The target was a bacterial Uma2 family endonuclease.

Target sequence: MNPQDSPRQRTTRRFRPMVTTTRLMTAEELLNLPDDGFRYELIRGKLRKRLPAGQTHGEYAMNISLSLGGYAKTNRLGKSYIADTGYILATDPDHVLAPDFAFISNERLSEIGESDGFAQGAPDIAVEVISPNDRYTEVEEKVEDWLNAGCRAVIIVNPRRGTVNLHRSPTDMTTLTESDTLELDDIVPGWQMPVQDIFE

Starting nanobody, numbered sequentially along the chain: QVQLQESGGGLVQPGGSLRLSCAASGTISKLYGMGWYRQAPGKERELVASITYNGRTDYAESVEGRFTISRDNVKNTLYLQMNSLKPEDTAMYYCRDNARRSWGQGTQVTVSS

Structure prediction before any mutation:
């Protein structure tokens, strides 16, 4: 059992131990990690390193964030948050995700409050832009995690296919193509964005 | 760690009803998204119903209108009310803590005359 063999500020690696007694990290411990130049998520108590986004990923994330976040702010519907904002989705063990964009309605804000640290629950809308290194199964697991924590819509942008998958529940997913319009009237009344605008 | 214990299964006639319960215990502060799954002999395990932390429910098409998922956050207990049972509902039913990816041991439901 060798859970911690991280000299200085390097990430911990697992070796093949006889009995695994892996120490699980809490959201508070993640928030207070010494800055080593990387960003992390917490996957049921285990750190997952976030690599810097590529230029195209950043552009697409910005396009949808500007449209949705700008509309929501102008209409005073809630608050929006850019990448690297952390959301605590579960505890014991702690699960913290950091999507590319999130929106929290006024009603939801009154329920979970505002925090100096990570948000204390799921947003109403989470947006993830797929990067080349993402595995399909990892994306599916994230969607499940968002929905189970109470997220009302999970938007998965696929740059390679030029599509958006809109997840409303474990059994309700719609694929939108460039000729379609993305809208969420039950959460952000009146907002719409042509899918092609995400990629341009 | 969360531990899940299902109960309420049994033998029932077609058209009958059963109520499954799943008690969650262990060192936990609260339950998050939960689900009921089932596995019939020779088939893959499938989702029957889920409920999110904030109470939003989802159902497999084959059970919608007949089954109702619910939870009691004070007792940390998940329920599945199963009405108008059919022979096709015969399966081992499992409770799952979807946030923690933890499974119960299952309870058998058999719908037969």
């Amino acid at each position: 059992m060798n859970p911690q063999d991280s000299p200085r500020q390097r990430t911990t690696r697992r070796f093949r131990p006889m009995v695994t007694t892996t120490r699980l990290m809490t959201a508070e411990e993640l928030l207070n990690l010494p800055d080593d130049g990387f960003r992390y998520e917490l996957i049921r108590g285990k750190l997952r390193k976030r690599l810097p986004a590529g230029q195209t990923h950043g552009e697409y994330a910005m396009n949808i964030s500007l449209s949705l976040g700008g509309y929501a702010k102008t209409n005073r519907l809630g608050k929006s948050y850019i990448a690297d904002t952390g959301y605590i989705l579960a505890t014991d063990p702690d699960h913290v995700l950091a999507p590319d964009f999130a929106f929290i309605s006024n009603e939801r804000l009154s329920e979970i409050g505002e925090s100096d640290g990570f948000a204390q629950g799921a947003p109403d809308i989470a947006v993830e832009v797929i990067s080349p290194n993402d595995r399909y199964t990892e994306v599916e697991e994230k969607v499940e995690d968002w929905l189970n924590a109470g997220c009302r819509a999970v938007i998965i942008v696929n740059p390679r296919r030029g599509t958006v998958n809109l997840h409303r529940s474990p059994t309700d997913m719609t694929t939108l193509t460039e000729s379609d319009t993305l809208e969420l009237d039950d959460i952000v009344p009146g907002w719409q964005m042509p899918v092609q605008d995400i990629f341009e | 760690q969360v531990q899940l214990q299902e109960s309420g299964g049994g033998l029932v006639q077609p058209g009958g009803s059963l109520r499954l319960s799943c008690a969650a215990s262990g060192t936990i502060s609260k339950l998050y998204g939960m689900g009921w799954y089932r596995q019939a002999p020779g088939k893959e395990r499938e989702l029957v119903a889920s409920i999110t932390y904030n109470g939003r429910t989802d159902y497999a098409e084959s059970v919608e209108g007949r089954f109702t998922i619910s939870r009691d956050n004070v007792k940390n207990t998940l329920y599945l009310q199963m009405n108008s049972l059919k022979p096709e509902d015969t399966a081992m039913y499992y409770c799952r803590d979807n946030a923690r990816r933890s499974w119960g041991q299952g309870t058998q439901v058999t719908v037969s005359s």

The structures described here, and the verdicts on binding drawn from them, were computed rather than measured.

The first mutant, R100Q, made for a far worse predicted binder than its parent, the starting nanobody. In the binder's CDR3, Arg100 had hydrogen-bonded to the backbone of target Thr91 and Asp92 and rested against Pro93. The mutant could not be placed reliably on the target. Glutamine is shorter and uncharged, and it probably could not hold this loop as arginine had.

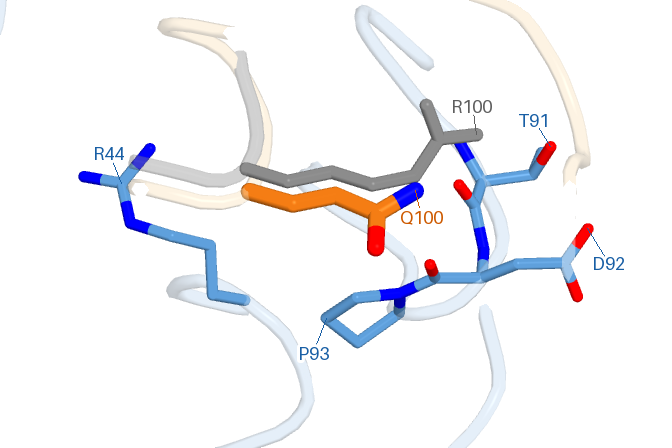
R100Q laid onto the parent's pose, with the old side chain gray, the new one orange, and target Arg44, Thr91, Asp92 and Pro93 blue. Each close-up shows one of several predicted models, with close polar atoms joined by dashes; the description keeps to bonds found in a majority of the models.

Y32F, in CDR1, was predicted to make the binder far inferior to the parent. Tyr32 had lain against target Leu89 and Ala90 and hydrogen-bonded to both the side chain and backbone of Thr91. Phenylalanine kept the ring but lacked the hydroxyl. With no dependable model of the mutant complex, it was unclear whether the missing hydrogen bonds were to blame.

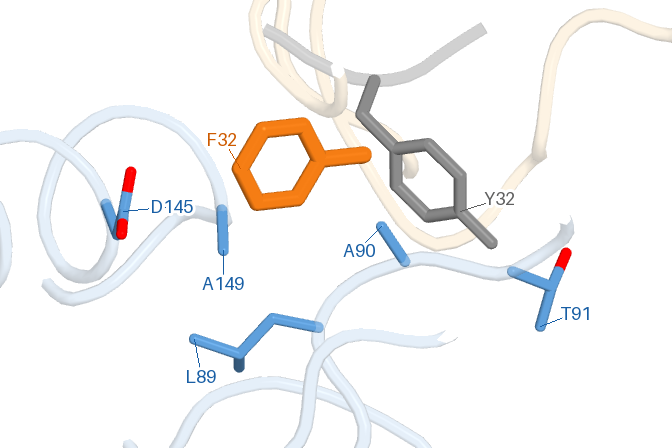
Y32F beside target Leu89, Ala90 and Thr91.

Together, T27D and Y53W sharply reduced predicted binding. In CDR1, Thr27 had only grazed target Asp92, while in CDR2, Tyr53 had packed against target Ala149 and shared a backbone hydrogen bond with Asn148. No convincing pose emerged. The new aspartate may have repelled Asp92, or tryptophan may have been too bulky, but neither mutation was tested alone.

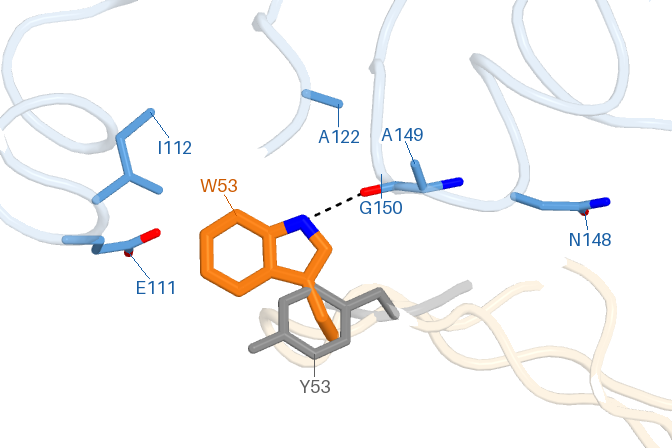
Y53W with target residues including Asn148, Ala149 and Gly150.

R96Q was computed to leave the nanobody much less able to bind. Arg96, in CDR3, had formed a salt bridge with Glu144 on a target helix. Neutral glutamine can donate hydrogen bonds but cannot pair charges, which may explain why this mutant found no settled position.

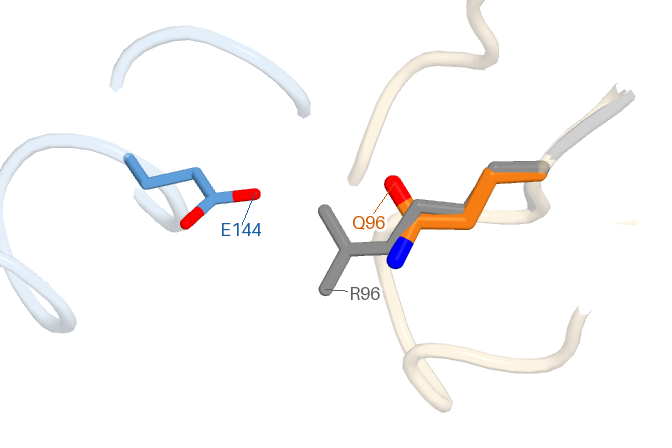
R96Q laid onto the parent's pose, beside target Glu144.

Versus the parent, the mutant carrying R56A and R96L was modelled as by far the weaker binder. Arg56, in CDR2, had packed against target Arg152, close to the like charges of both that residue and Arg168. Alanine would have eased any repulsion at the cost of packing, while leucine at binder position 96 could not bridge to target Glu144. The pose was uncertain, but losing that bridge was a plausible cause, as with R96Q.

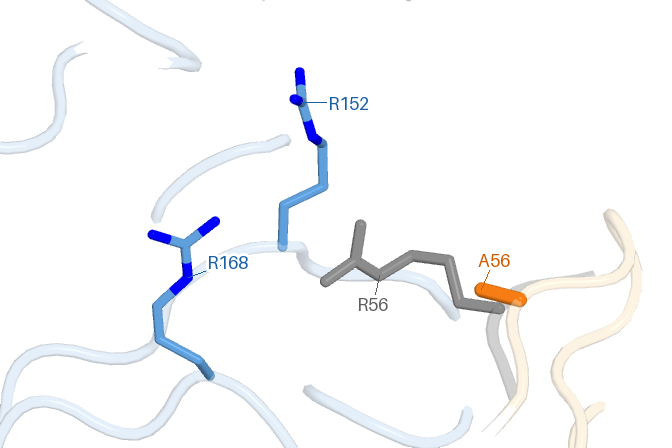
R56A laid onto the parent's pose, beside target Arg152 and Arg168.

With Y32F and Y53F combined, predicted binding moved upward, and this mutant became the parent. Binder Phe32 gave up the tyrosine's hydrogen bonds and packed against target Ala90 and Thr91 instead of Leu89 and Ala90. Binder Phe53 kept the backbone bond to target Asn148 and the contact with Ala149, neither of which requires a hydroxyl.

Since Y32F alone had fared badly, its effect evidently depended on position 53, and the tyrosine's bonds to Thr91 were not indispensable. The contacts did not explain the rescue.

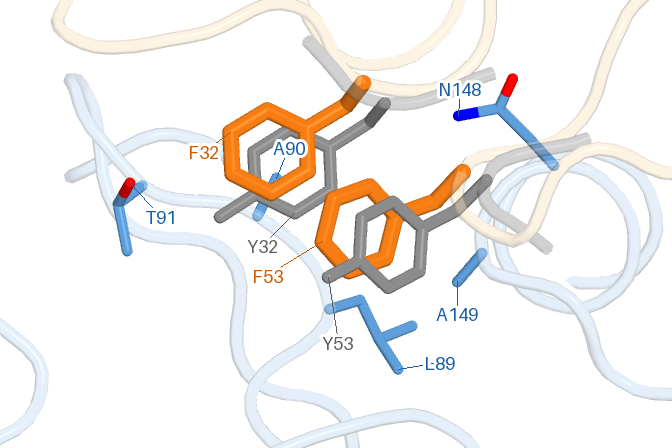
Y32F and Y53F with target Leu89, Ala90, Thr91, Asn148 and Ala149.

N98P made for a much worse binder in the prediction. Asn98, in CDR3, had leaned on target Asn148, and the mutant had no trustworthy pose. Proline restricts the backbone and removes its amide hydrogen, so it may have distorted the loop that presented binder Arg96, Arg100 and Arg101.

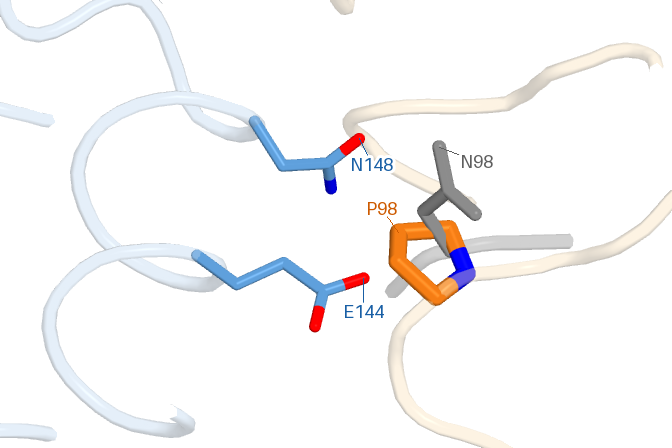
N98P laid onto the parent's pose, near target Glu144 and Asn148.

I28S was expected to make the binder superior to the parent, and it was carried forward. Ile28, in CDR1, had scarcely reached target Asp92, whereas serine both packed against it and hydrogen-bonded to it. A small hydroxyl-bearing side chain likely suited this acidic loop residue better than a hydrocarbon did.

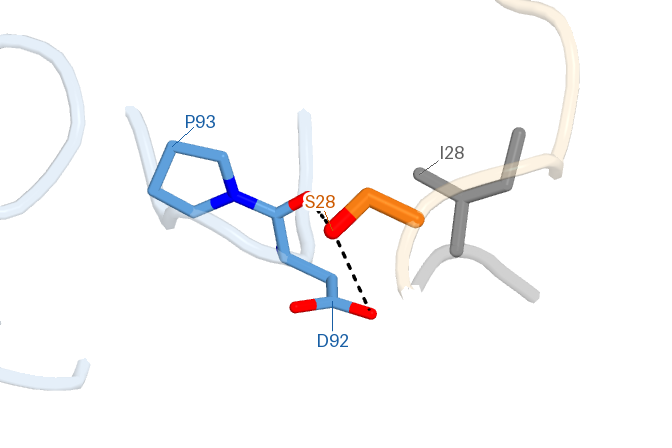
I28S beside target Asp92 and Pro93.

Relative to this new parent, R100H greatly reduced modelled binding. Binder Arg100 had still held the backbone of target Thr91 and Asp92 and lain against Pro93, but histidine gave no reliable complex. Shorter and mostly neutral, it probably could not reproduce arginine's reach or hydrogen bonding.

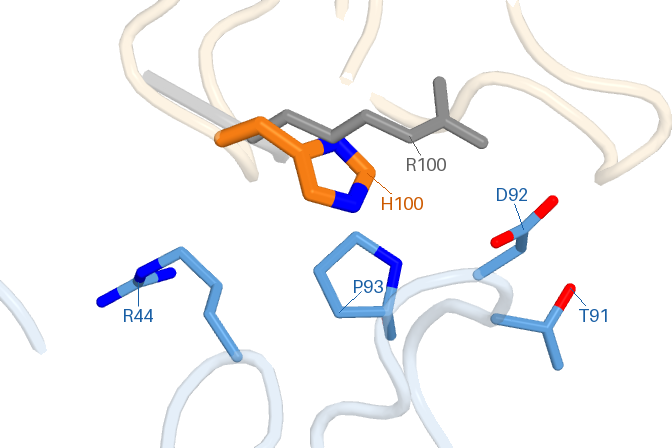
R100H laid onto the parent's pose, with target Arg44, Thr91, Asp92 and Pro93.

G33L was predicted to leave the nanobody far less able to bind. In the parent, Gly33 of CDR1 had only brushed target Asn148. The mutant's placement was unresolved, but leucine may have crowded the target helix or disfavored a backbone shape that glycine allowed. A faint contact need not mean there is room to fill.

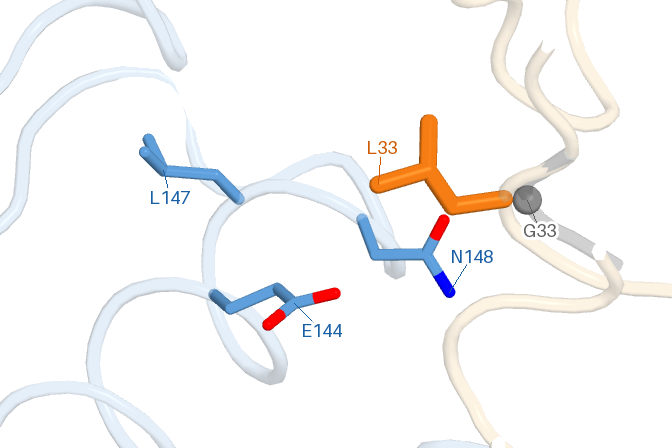
G33L laid onto the parent's pose, near target Glu144, Leu147 and Asn148.

Compared with the parent, R100A was computed to be much the weaker binder. Alanine had no side-chain donors for the backbone of target Thr91 and Asp92 and little surface to offer Pro93, and no clear pose was found. Alongside the glutamine and histidine results, this suggested a specific need for arginine.

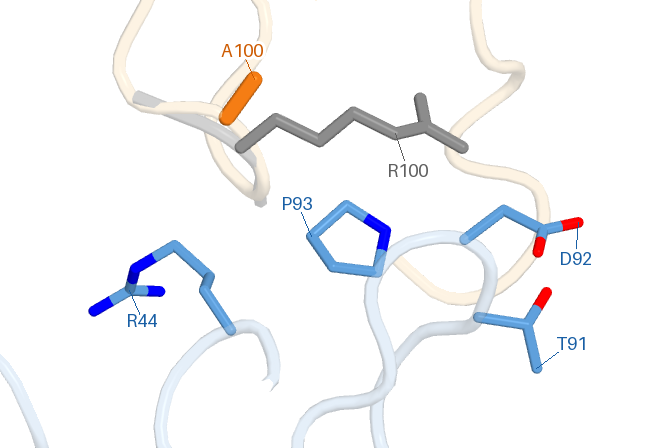
R100A with target Arg44, Thr91, Asp92 and Pro93.

For F32L with R101L, the direction of predicted binding was steeply downward. Although close to the positive target Arg44, Arg101 of CDR3 had formed salt bridges with target Glu144 and Asp145 and a hydrogen bond to the backbone of Glu141. Leucine could offer this acidic patch none of those. F32L also removed the ring that had covered target Ala90 and Thr91, so either mutation could have accounted for the lack of a credible pose.

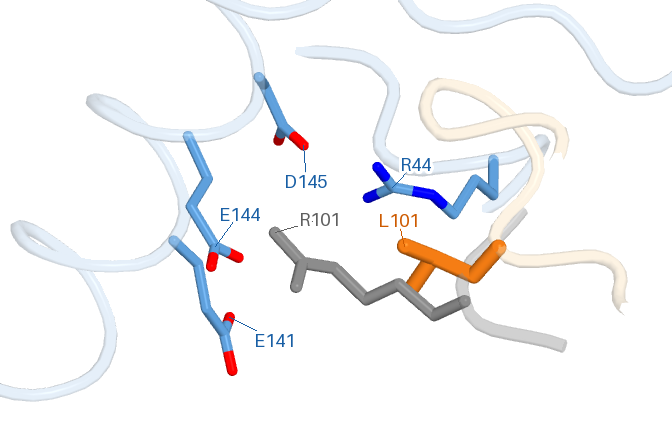
R101L with target Arg44, Glu141, Glu144 and Asp145.

S28L made for a far worse modelled binder. Ser28 had hydrogen-bonded to target Asp92, whereas leucine made no consistent contact with the target. Elsewhere, binder Leu47 gained contact with target Pro170 and binder Thr52 lost its packing against target Asn148, suggesting that the nanobody had shifted. Like the original isoleucine, leucine seemed a poor partner for the aspartate.

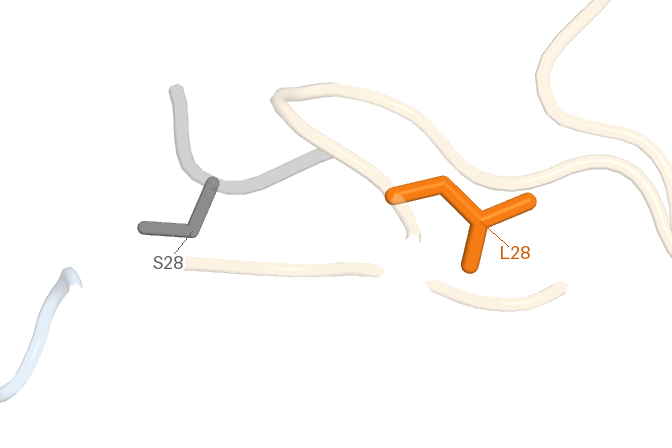
S28L, with the parent laid onto the mutant's pose and no target residue near enough to draw.

N54T was predicted to make the binder superior to the parent, and it was kept. In CDR2, Asn54 had hydrogen-bonded to target Gly150 in the starting design but hardly touched it in the current parent. Threonine packed against that glycine, and binder Arg101 gained a salt bridge with target Glu141. The compact, branched side chain may have fitted the loop more closely and subtly reseated the binder.

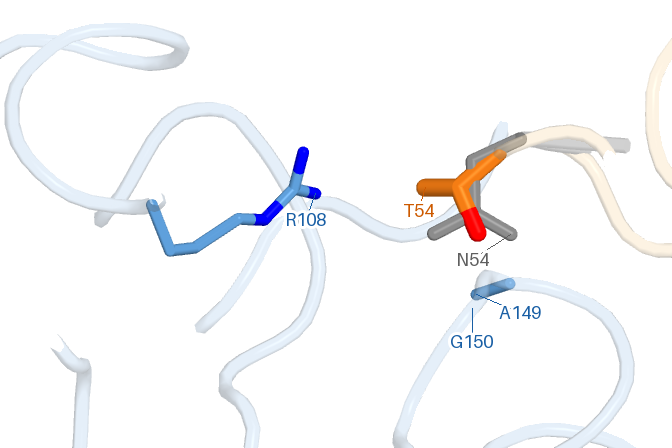
N54T with target Arg108, Ala149 and Gly150.

The pairing of F32H and G33Q cut computed binding severely. Binder Phe32 had rested on target Ala90 and Thr91, with binder Gly33 just touching target Asn148, and the mutant had no well-defined pose. A more polar ring may have packed less well, or glutamine may have been too large for position 33, as leucine had seemed to be. The two effects could not be separated.

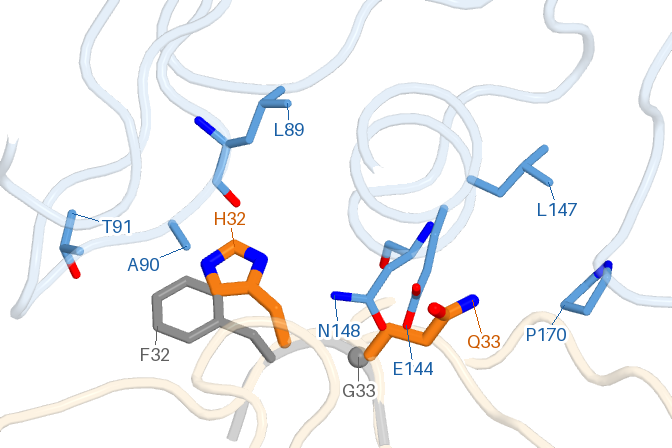
F32H and G33Q laid onto the parent's pose, with target residues including Ala90, Thr91 and Asn148.

S50T with N98D was expected to leave the nanobody less able to bind. Position 50, in CDR2, only skimmed target Pro170 with either side chain. Binder Asn98 had lightly touched target Glu144 and Asn148, but aspartate put a negative charge beside Glu144, and the bridge from binder Arg101 to target Glu141 disappeared. Repulsion was the likelier explanation, though a contribution from S50T could not be excluded.

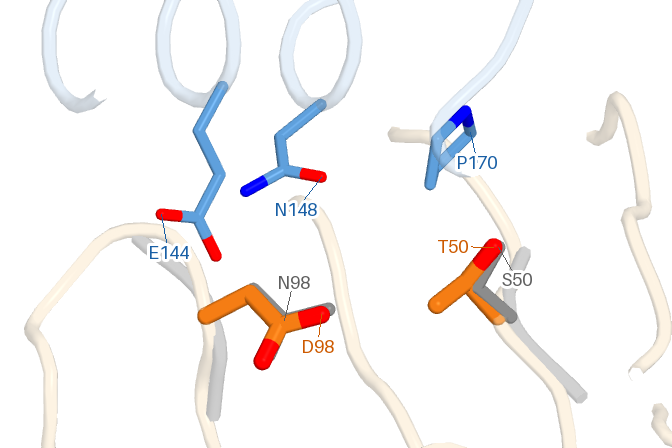
S50T and N98D with target Glu144, Asn148 and Pro170.

Against the parent, the mutant bearing N98S and A99Q was predicted to be the far weaker binder. Binder Asn98 had made only glancing contacts, and Ala99 had hydrogen-bonded to target Arg44 through its backbone, which glutamine could in principle also do. The old contacts therefore did not explain the result, and the new ones could not be reliably modelled.

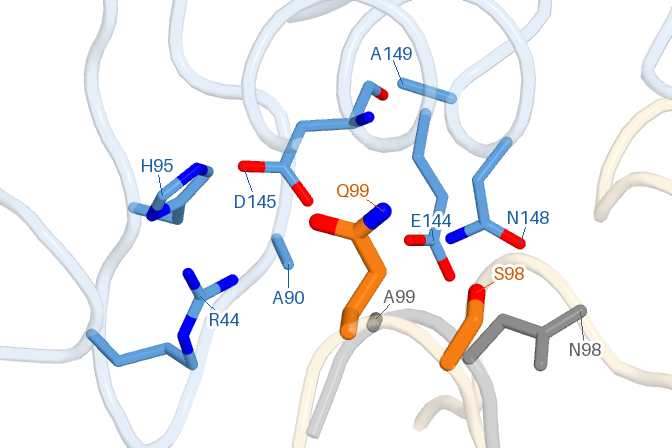
N98S and A99Q laid onto the parent's pose, with target residues including Arg44, Glu144 and Asn148.

With S28T and T54V, predicted binding went sharply downward. Binder Ser28 had hydrogen-bonded to target Asp92, and binder Thr54 had sat against target Gly150. One mutation added a methyl group and the other swapped a hydroxyl for a methyl, yet no dependable pose remained. One or both sites were apparently sensitive to small changes in shape or polarity.

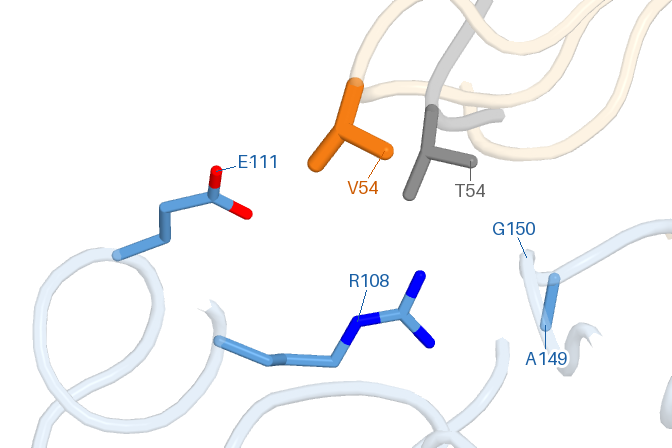
T54V with target Arg108, Glu111, Ala149 and Gly150.

The best design overall carried I28S, Y32F, Y53F and N54T. It was predicted to bind far better than the starting nanobody, and its interface was modelled with confidence.

Final sequence: QVQLQESGGGLVQPGGSLRLSCAASGTSSKLFGMGWYRQAPGKERELVASITFTGRTDYAESVEGRFTISRDNVKNTLYLQMNSLKPEDTAMYYCRDNARRSWGQGTQVTVSS

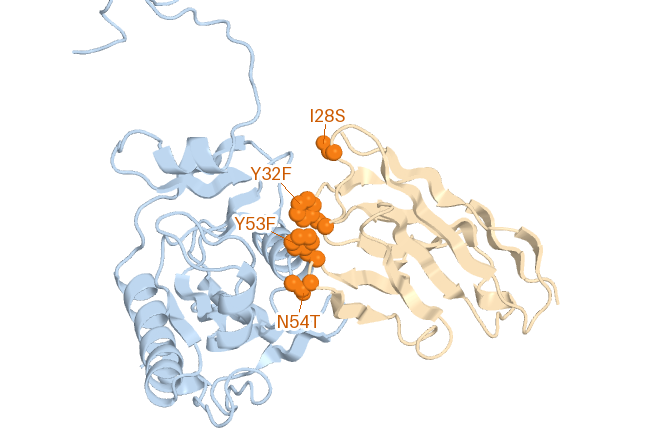
The whole final complex, with the target pale blue, the binder pale orange, and the side chains changed by I28S, Y32F, Y53F and N54T as orange spheres.

Against this target, the predictions favored an arginine-rich CDR3: Arg96 and Arg101 to meet the acidic target helix bearing Glu141, Glu144 and Asp145, and Arg100 to hold the target loop from Thr91 to Pro93. In CDR1 and CDR2, they favored a small hydrogen-bonding serine at 28 for target Asp92, threonine at 54 against target Gly150, and phenylalanines together at 32 and 53 over target Ala90 and Ala149, respectively. Binder Thr52 packed against target Asn148, and binder Asp58 hydrogen-bonded to target Ser169 and Thr171, though neither was varied.

The predictions argued against replacing those CDR3 arginines, enlarging binder Gly33, or putting a bulky hydrophobic residue at 28 or proline at 98. Less directly, they also argued against bringing a negative charge close to the target's acidic helix.